Substitutions in a nanobody designed against a Flavobacterium protein

The target was an Arm DNA-binding domain-containing protein from Flavobacterium: MKRKVSILFYAKRAKANVNGLVPIYTRITINGKRIELSSNRFVEISKWSTEAGKMKGNSEEARSINNHLDMLRIQIIDMQMELGLT

The starting nanobody, numbered sequentially along its chain, was: QVQLQESGGGLVQAGGSLRLSCAGSGRLSDSYLVAWFRQAPGKEREFVSSIRMDDGGAVYRDSVKGRFTIARDNAANAVYLQMNSLKPEDTAVYYCAAVDRRSGDVYWGQGTQVTVSS

In silico complex, binder last:
């Protein structure tokens, strides 16, 4: 049976800081079980795209945040492939 | 659902170049992140490069920056890895993977061998 993993990023509005920045959280689902942890990045909520799972635009900030999220995705899928082999 | 096919691997002398291709049987839509990994014999698999299909944003492993270039061709439904100034330590099986950033679904190719001789 194939193991199913999904990786989603979302802005966790309930944890907005005093400057109105919202932390981006990672939701990892493995065979129906969820794990949630911080992505260690913050975003203005108006600049976050829930539909695309990224910060909007092509600013330096957007590129930095989106590259960081890409690296997190890469790390998670790399770990999942190793676990699938065992 | 996407199936990935790598091609372009082979044997090359140190200092040479190769261009790898990762072609999708299903559409690699804007939501995808496409990445190259490699695994040398007896070593752990390691990330090489990635590209976002919607905006072309790319990330590189430090050891390949300036030598490797990742590019997308949405019309051909493919991603390419141009590898220049190849070194023996670049010898590995190269895999492409595609991650749908919207659903989180992950797809892998079967790998293509790259061998760099000194």
């Amino acid at each position: 049976m194939k193991r199913k993993v999904s990786i989603l990023f979302y802005a966790k509005r309930a944890k907005a800081n005093v400057n109105g920045l919202v932390p981006i959280y990672t939701r990892i689902t493995i065979n129906g079980k969820r794990i949630e942890l911080s992505s260690n990045r913050f975003v203005e909520i108006s600049k976050w795209s829930t539909e695309a799972g990224k910060m909007k635009g092509n600013s330096e900030e957007a590129r930095s945040i989106n590259n960081h999220l890409d690296m997190l995705r890469i790390q998670i899928i790399d770990m999942q492939m190793e676990l699938g082999l065992t | 659902q996407v199936q990935l096919q790598e091609s372009g691997g082979g044997l090359v002398q140190a200092g040479g170049s190769l261009r790898l291709s990762c072609a999708g049987s299903g559409r690699l839509s804007d939501s995808y992140l496409v990445a190259w990994f490699r695994q040398a014999p007896g070593k752990e698999r390691e990330f090489v490069s990635s590209i976002r299909m919607d905006d072309g944003g790319a990330v590189y492993r430090d050891s390949v920056k300036g030598r490797f270039t990742i590019a997308r061709d949405n019309a051909a439904n493919a991603v390419y890895l141009q590898m220049n100034s190849l070194k023996p330590e670049d010898t590995a099986v190269y895999y492409c993977a595609a991650v749908d950033r919207r659903s989180g679904d992950v797809y892998w190719g079967q790998g293509t061998q790259v061998t760099v001789s000194s």

All structures and effects on binding were computed, not measured, and each verdict reflects how a structure prediction model rated the interface.

The first mutant, R101F in CDR3, left predicted affinity essentially unchanged. The arginine had packed against target R73 while lying near the like charge of target K54. Phenylalanine removed that charge, kept the R73 contact and reached target A52, and binder R52 gained a contact with target N66. A positive charge thus seemed dispensable here, but the ring offered no net benefit. The starting design remained the template, the best design so far.

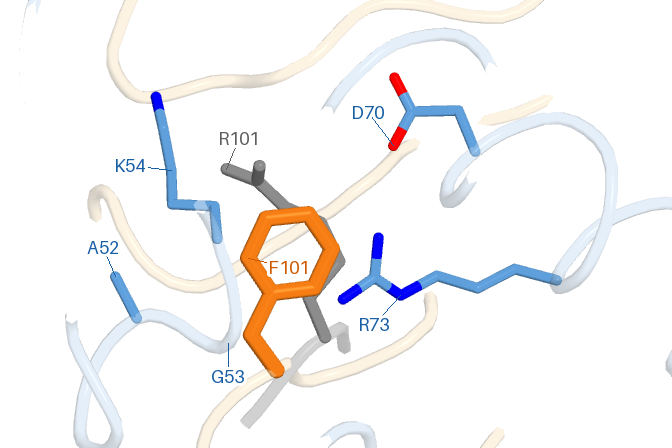
R101F near target A52, K54, D70 and R73, with the old side chain gray, the new one orange and target residues blue. In every panel, a dashed line is a polar contact in that particular model; the text follows the consensus of the predictions, so the two can differ.

The CDR1 mutant L33F was superior by the score. Leucine had rested against D70 and R73 on a target helix, and the larger ring also reached I74, plausibly covering more nonpolar surface. In CDR3, binder R101 moved away from target K54 and hydrogen-bonded to the backbone of target A52, while binder V106 exchanged target I77 for I7. These adjustments may also have contributed. L33F entered the template.

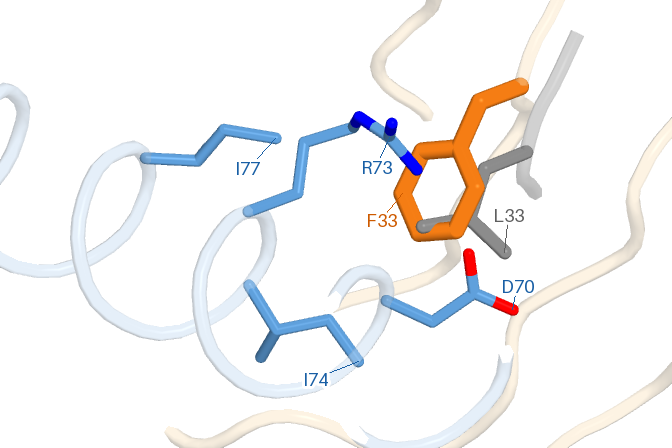
L33F beside target D70, R73, I74 and I77.

Predicted affinity increased with A97P, at the base of CDR3. Alanine had made no stable contact, whereas proline packed against target I77, and framework F37 of the binder gained a contact with target M81. The nonpolar ring probably filled out the packing on this hydrophobic stretch of helix. The substitution was carried forward.

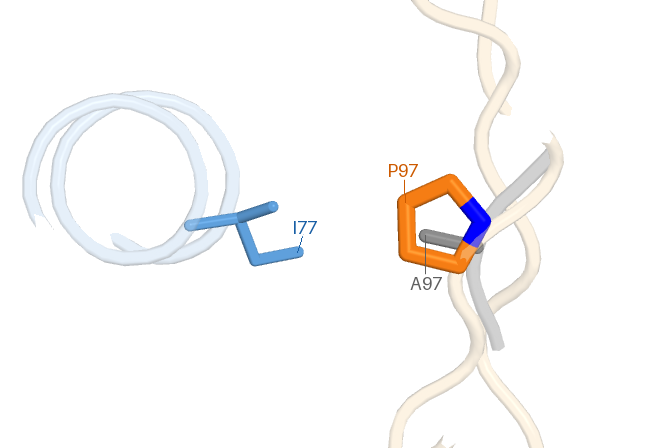
A97P and target I77.

S31H, in CDR1, made no appreciable difference to the score. Serine had only grazed target E51, and histidine merely brushed E51 and A52. The position appeared too peripheral for this change to matter, and the template kept S31.

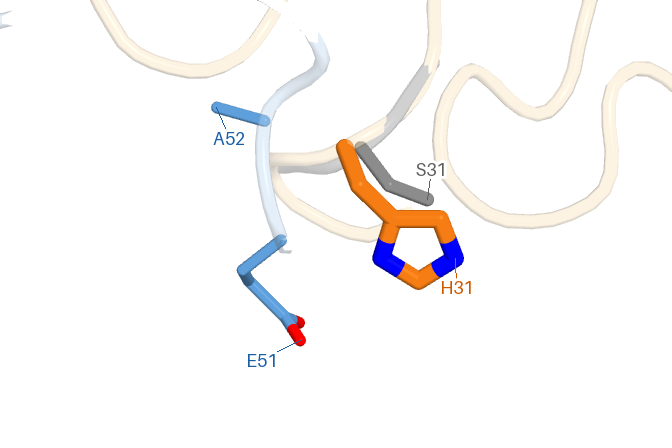
S31H near target E51 and A52.

A mutant combining D54R in CDR2 with R101D and G104H in CDR3 was far inferior by the score. Binder D54 had formed a salt bridge with target K54, but arginine only packed against target A52. D101 gave up its predecessor's A52 contacts for a salt bridge with target R73. H104 kept the glycine's backbone hydrogen bond to target I7 and added contacts along the strand from S6 to L8, while binder F37 lost target M81. The new contacts evidently did not compensate, although no single substitution could be blamed. All three were discarded.

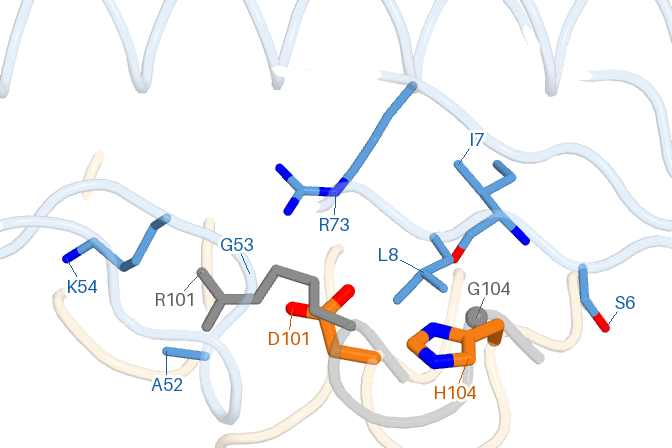
G104H and R101D with target S6, I7, L8, A52, K54 and R73.

S50R, in CDR2, sharply decreased predicted affinity. The small serine had lain at the edge of contact with target I74, and with arginine the complex could not be modelled reliably. A long, charged side chain probably had no room beside this nonpolar residue. Serine was retained.

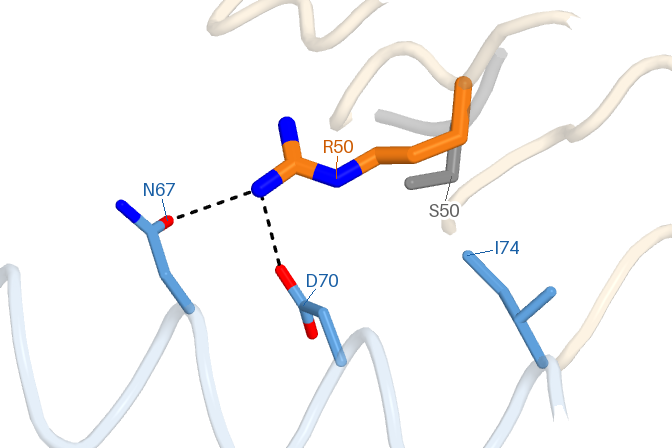
S50R near target N67, D70 and I74.

A large decrease in predicted affinity also followed D54P. The aspartate's salt bridge to target K54 disappeared, and proline made no lasting contact in its place. Together with the earlier mutant containing D54R, this suggested that the lysine needed an acidic partner here, though proline may also have distorted CDR2. The template kept D54.

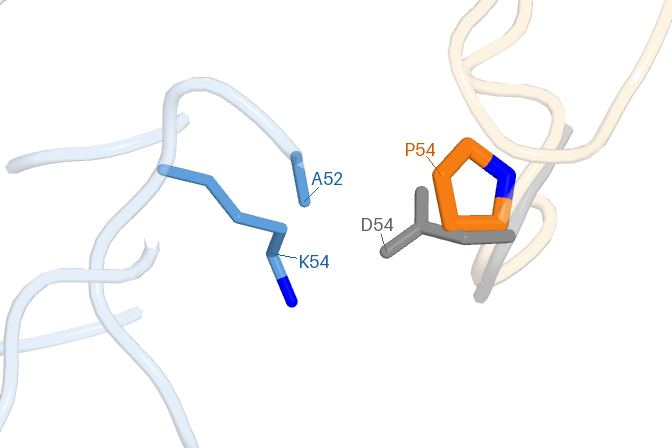
D54P near target A52 and K54.

G104D was markedly inferior by the score. Glycine had paired its backbone with that of target I7. Aspartate packed on target S6 and I7, hydrogen-bonded to the I7 backbone and formed a salt bridge with target R73, but the original backbone pairing was lost. The nanobody shifted, and its F37 lost target I77, D78 and M81. An attractive charge pair had apparently come at the expense of the wider fit, and the mutant was dropped.

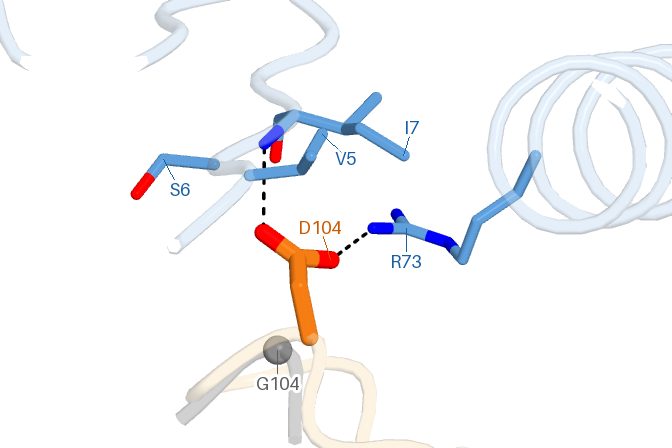
G104D with target V5, S6, I7 and R73, the old binder overlaid on the new pose.

With V106W, in CDR3, predicted affinity fell steeply. Valine had packed against target I7 and made a backbone hydrogen bond to target V5, holding the loop along that strand. The mutant gave no dependable binding geometry, perhaps because the indole was too bulky to let the backbones meet. V106 stayed.

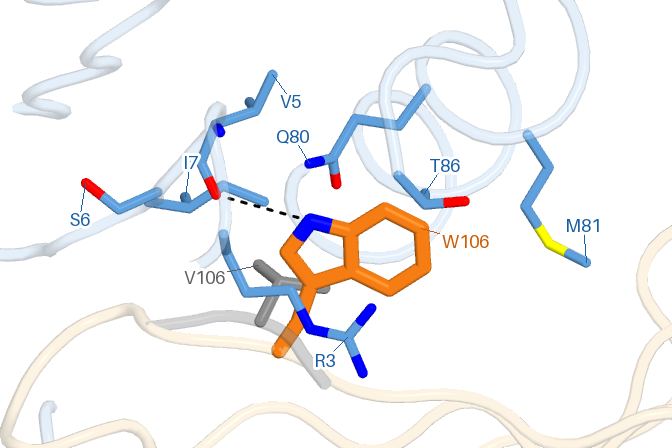
V106W among target V5, S6, I7, Q80 and M81.

The CDR2 mutant R52Y proved far inferior to the template by the score. Arginine had packed against target D70 and formed a salt bridge with it. Tyrosine hydrogen-bonded to D70 and to the backbone of target N66 and N67, but could not supply the charge pair. The binding position shifted, separating binder F33 from target R73 and binder F37 from target I77 and M81. The salt bridge seemed to help position the nanobody, and arginine was kept.

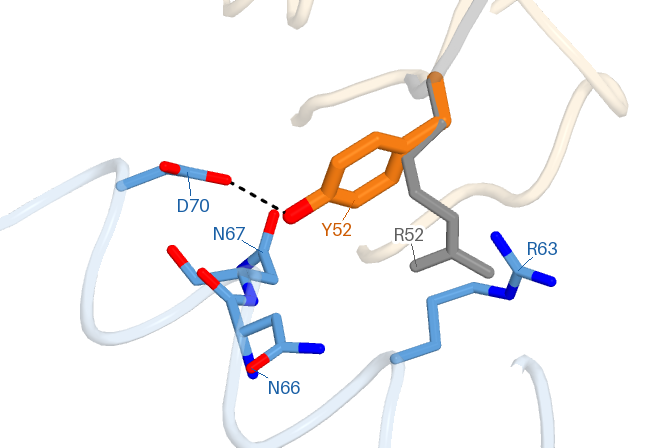
R52Y with target R63, N66, N67 and D70, the old binder overlaid on the new pose.

V59W, also in CDR2, decreased predicted affinity. Valine had lightly touched target N67, D70, M71 and I74, whereas tryptophan packed against N67. The contacts did not clearly explain the decline, and the template was unchanged.

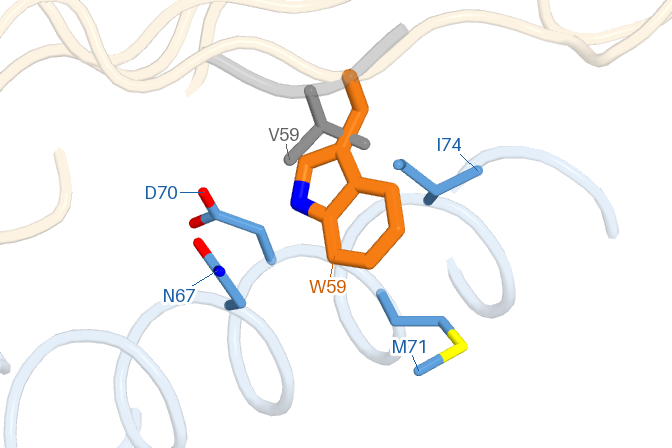
V59W near target N67, D70, M71 and I74.

Combining D55P in CDR2 with R102Y and D105S in CDR3 gave a mutant that was much inferior by the score. Binder D55 had formed a salt bridge with target K54. Binder R102 had only skimmed target L8, T50 and E51, as binder D105 had target V5 and S6. No reliable complex emerged, so lost charges could not be distinguished from altered loop shapes as the cause. None of the three was kept.

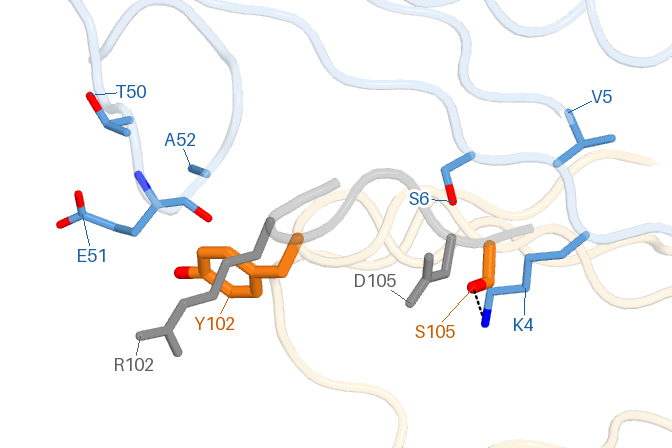
R102Y and D105S near target K4, V5, S6, T50, E51 and A52.

Predicted affinity increased when F33L, G57F and R101K were introduced together. The restored leucine in CDR1 contacted target D70, R73 and I74, just as phenylalanine had. In CDR2, F57 packed against target N67, where glycine had made no stable contact. K101 lost the arginine's contacts with target A52 but formed a salt bridge with target D70, while still lying against the like-charged R73. Binder V99 also gained target R73, and binder V106 packed on target V5 and I77. The salt bridge from binder D55 to target K54 was lost, so it appeared dispensable in this setting. The added packing and new charge pair were plausible reasons for the gain, but their shares could not be separated. This mutant became the template.

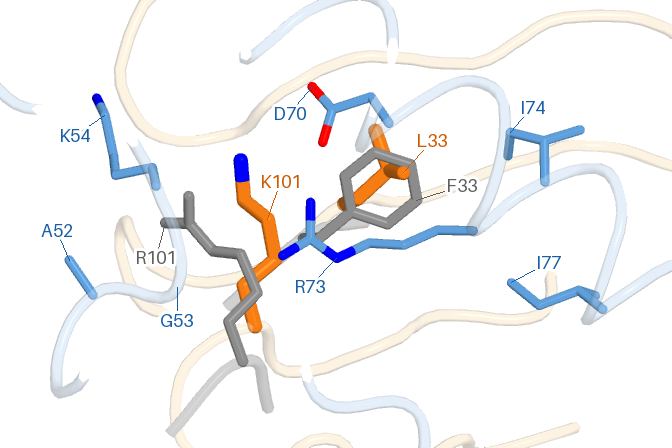
R101K and F33L with target A52, K54, D70, R73, I74 and I77.

V99L, in CDR3, was strongly inferior by the score. Leucine preserved the valine's packing against target R73 and I77 and additionally reached target I7. However, binder V106 lost both its backbone hydrogen bond and its packing with target V5, and binder F37 lost target M81. One extra methylene group apparently pried neighboring contacts apart, so valine was retained.

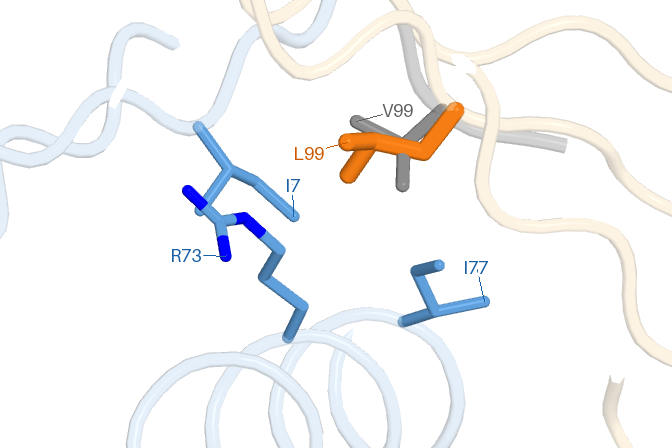
V99L with target I7, R73 and I77.

The mutant carrying A35G in CDR1 with R102F and G104E in CDR3 showed a large decrease in predicted affinity. In the template, A35 had grazed target I74, R102 had packed against target E51, and G104 had paired with the backbone of target I7. The mutant could not be placed on the target with confidence. Replacing G104 was a likely contributor, given the result with G104D, but the other substitutions could not be excluded. The template stood.

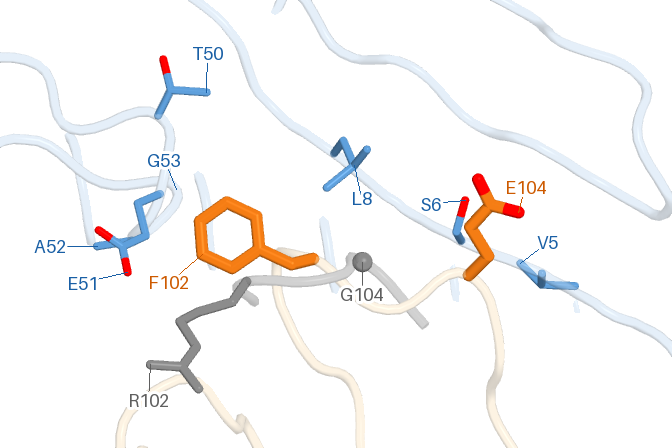
G104E and R102F near target S6, L8, T50, E51 and A52, the mutant overlaid on the earlier design's pose.

Together, R52Y, R102Y and G104N were far inferior by the score. Y52 again replaced the salt bridge to target D70 with a hydrogen bond, and Y102 lost the contact with target E51. N104 hydrogen-bonded to target R73 instead of pairing with the target I7 backbone. The nanobody moved, gaining a salt bridge from its R45 to target D78 while its F37 lost target I77 and D78. This resembled the displacements seen with R52Y and G104D individually, and the mutant was not adopted.

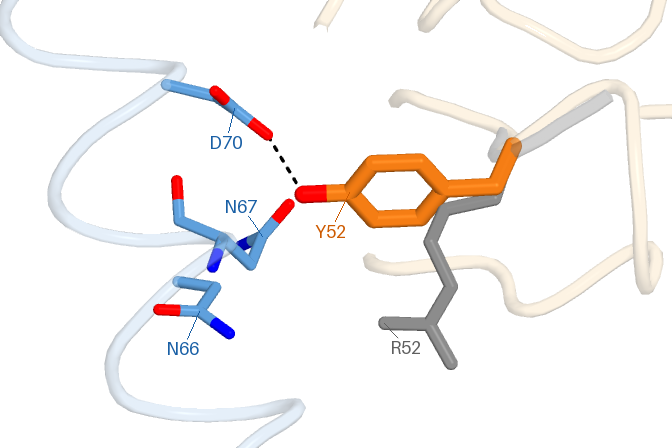
R52Y with target N66, N67 and D70, the old binder overlaid on the new pose.

The best design overall was the template that emerged from the F33L, G57F and R101K mutant. It differed from the start by G57F, A97P and R101K and was far superior by the score, although its modelled interface carried only moderate confidence. Its sequence was: QVQLQESGGGLVQAGGSLRLSCAGSGRLSDSYLVAWFRQAPGKEREFVSSIRMDDGFAVYRDSVKGRFTIARDNAANAVYLQMNSLKPEDTAVYYCPAVDKRSGDVYWGQGTQVTVSS

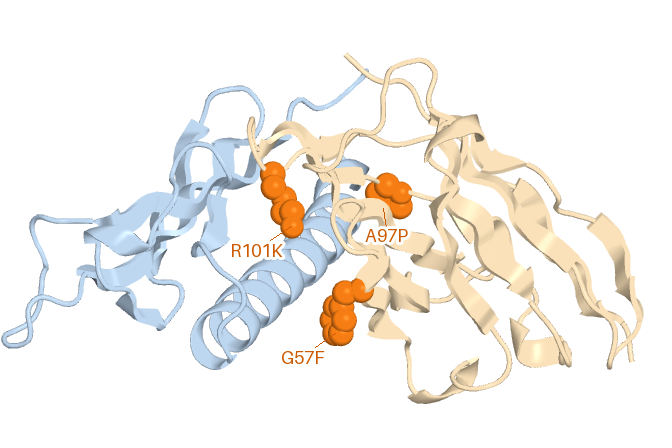
The final complex, with the target pale blue, the binder pale orange and side chains that differ from the start as orange spheres.

On this target, the predictions favored close nonpolar packing along the helix bearing I74, I77 and M81. The binder supplied it through leucine or phenylalanine at position 33, framework F37, F47, Y95 and W108, and compact side chains at P97, V99 and V106. They also favored backbone pairing of binder G104 and V106 with target I7 and V5, a basic R52 facing target D70, and an acidic D54 facing target K54. Binder K101 near target D70 and F57 against target N67 were favored as part of a combination.

The predictions argued against larger side chains at binder positions 50, 59, 99 and 106, and against giving up the charges at 52 and 54. Every mutant that replaced G104 also fared poorly. New contacts were of little predicted value when they displaced the nanobody from the target's hydrophobic helix or loosened its pairing with the strand.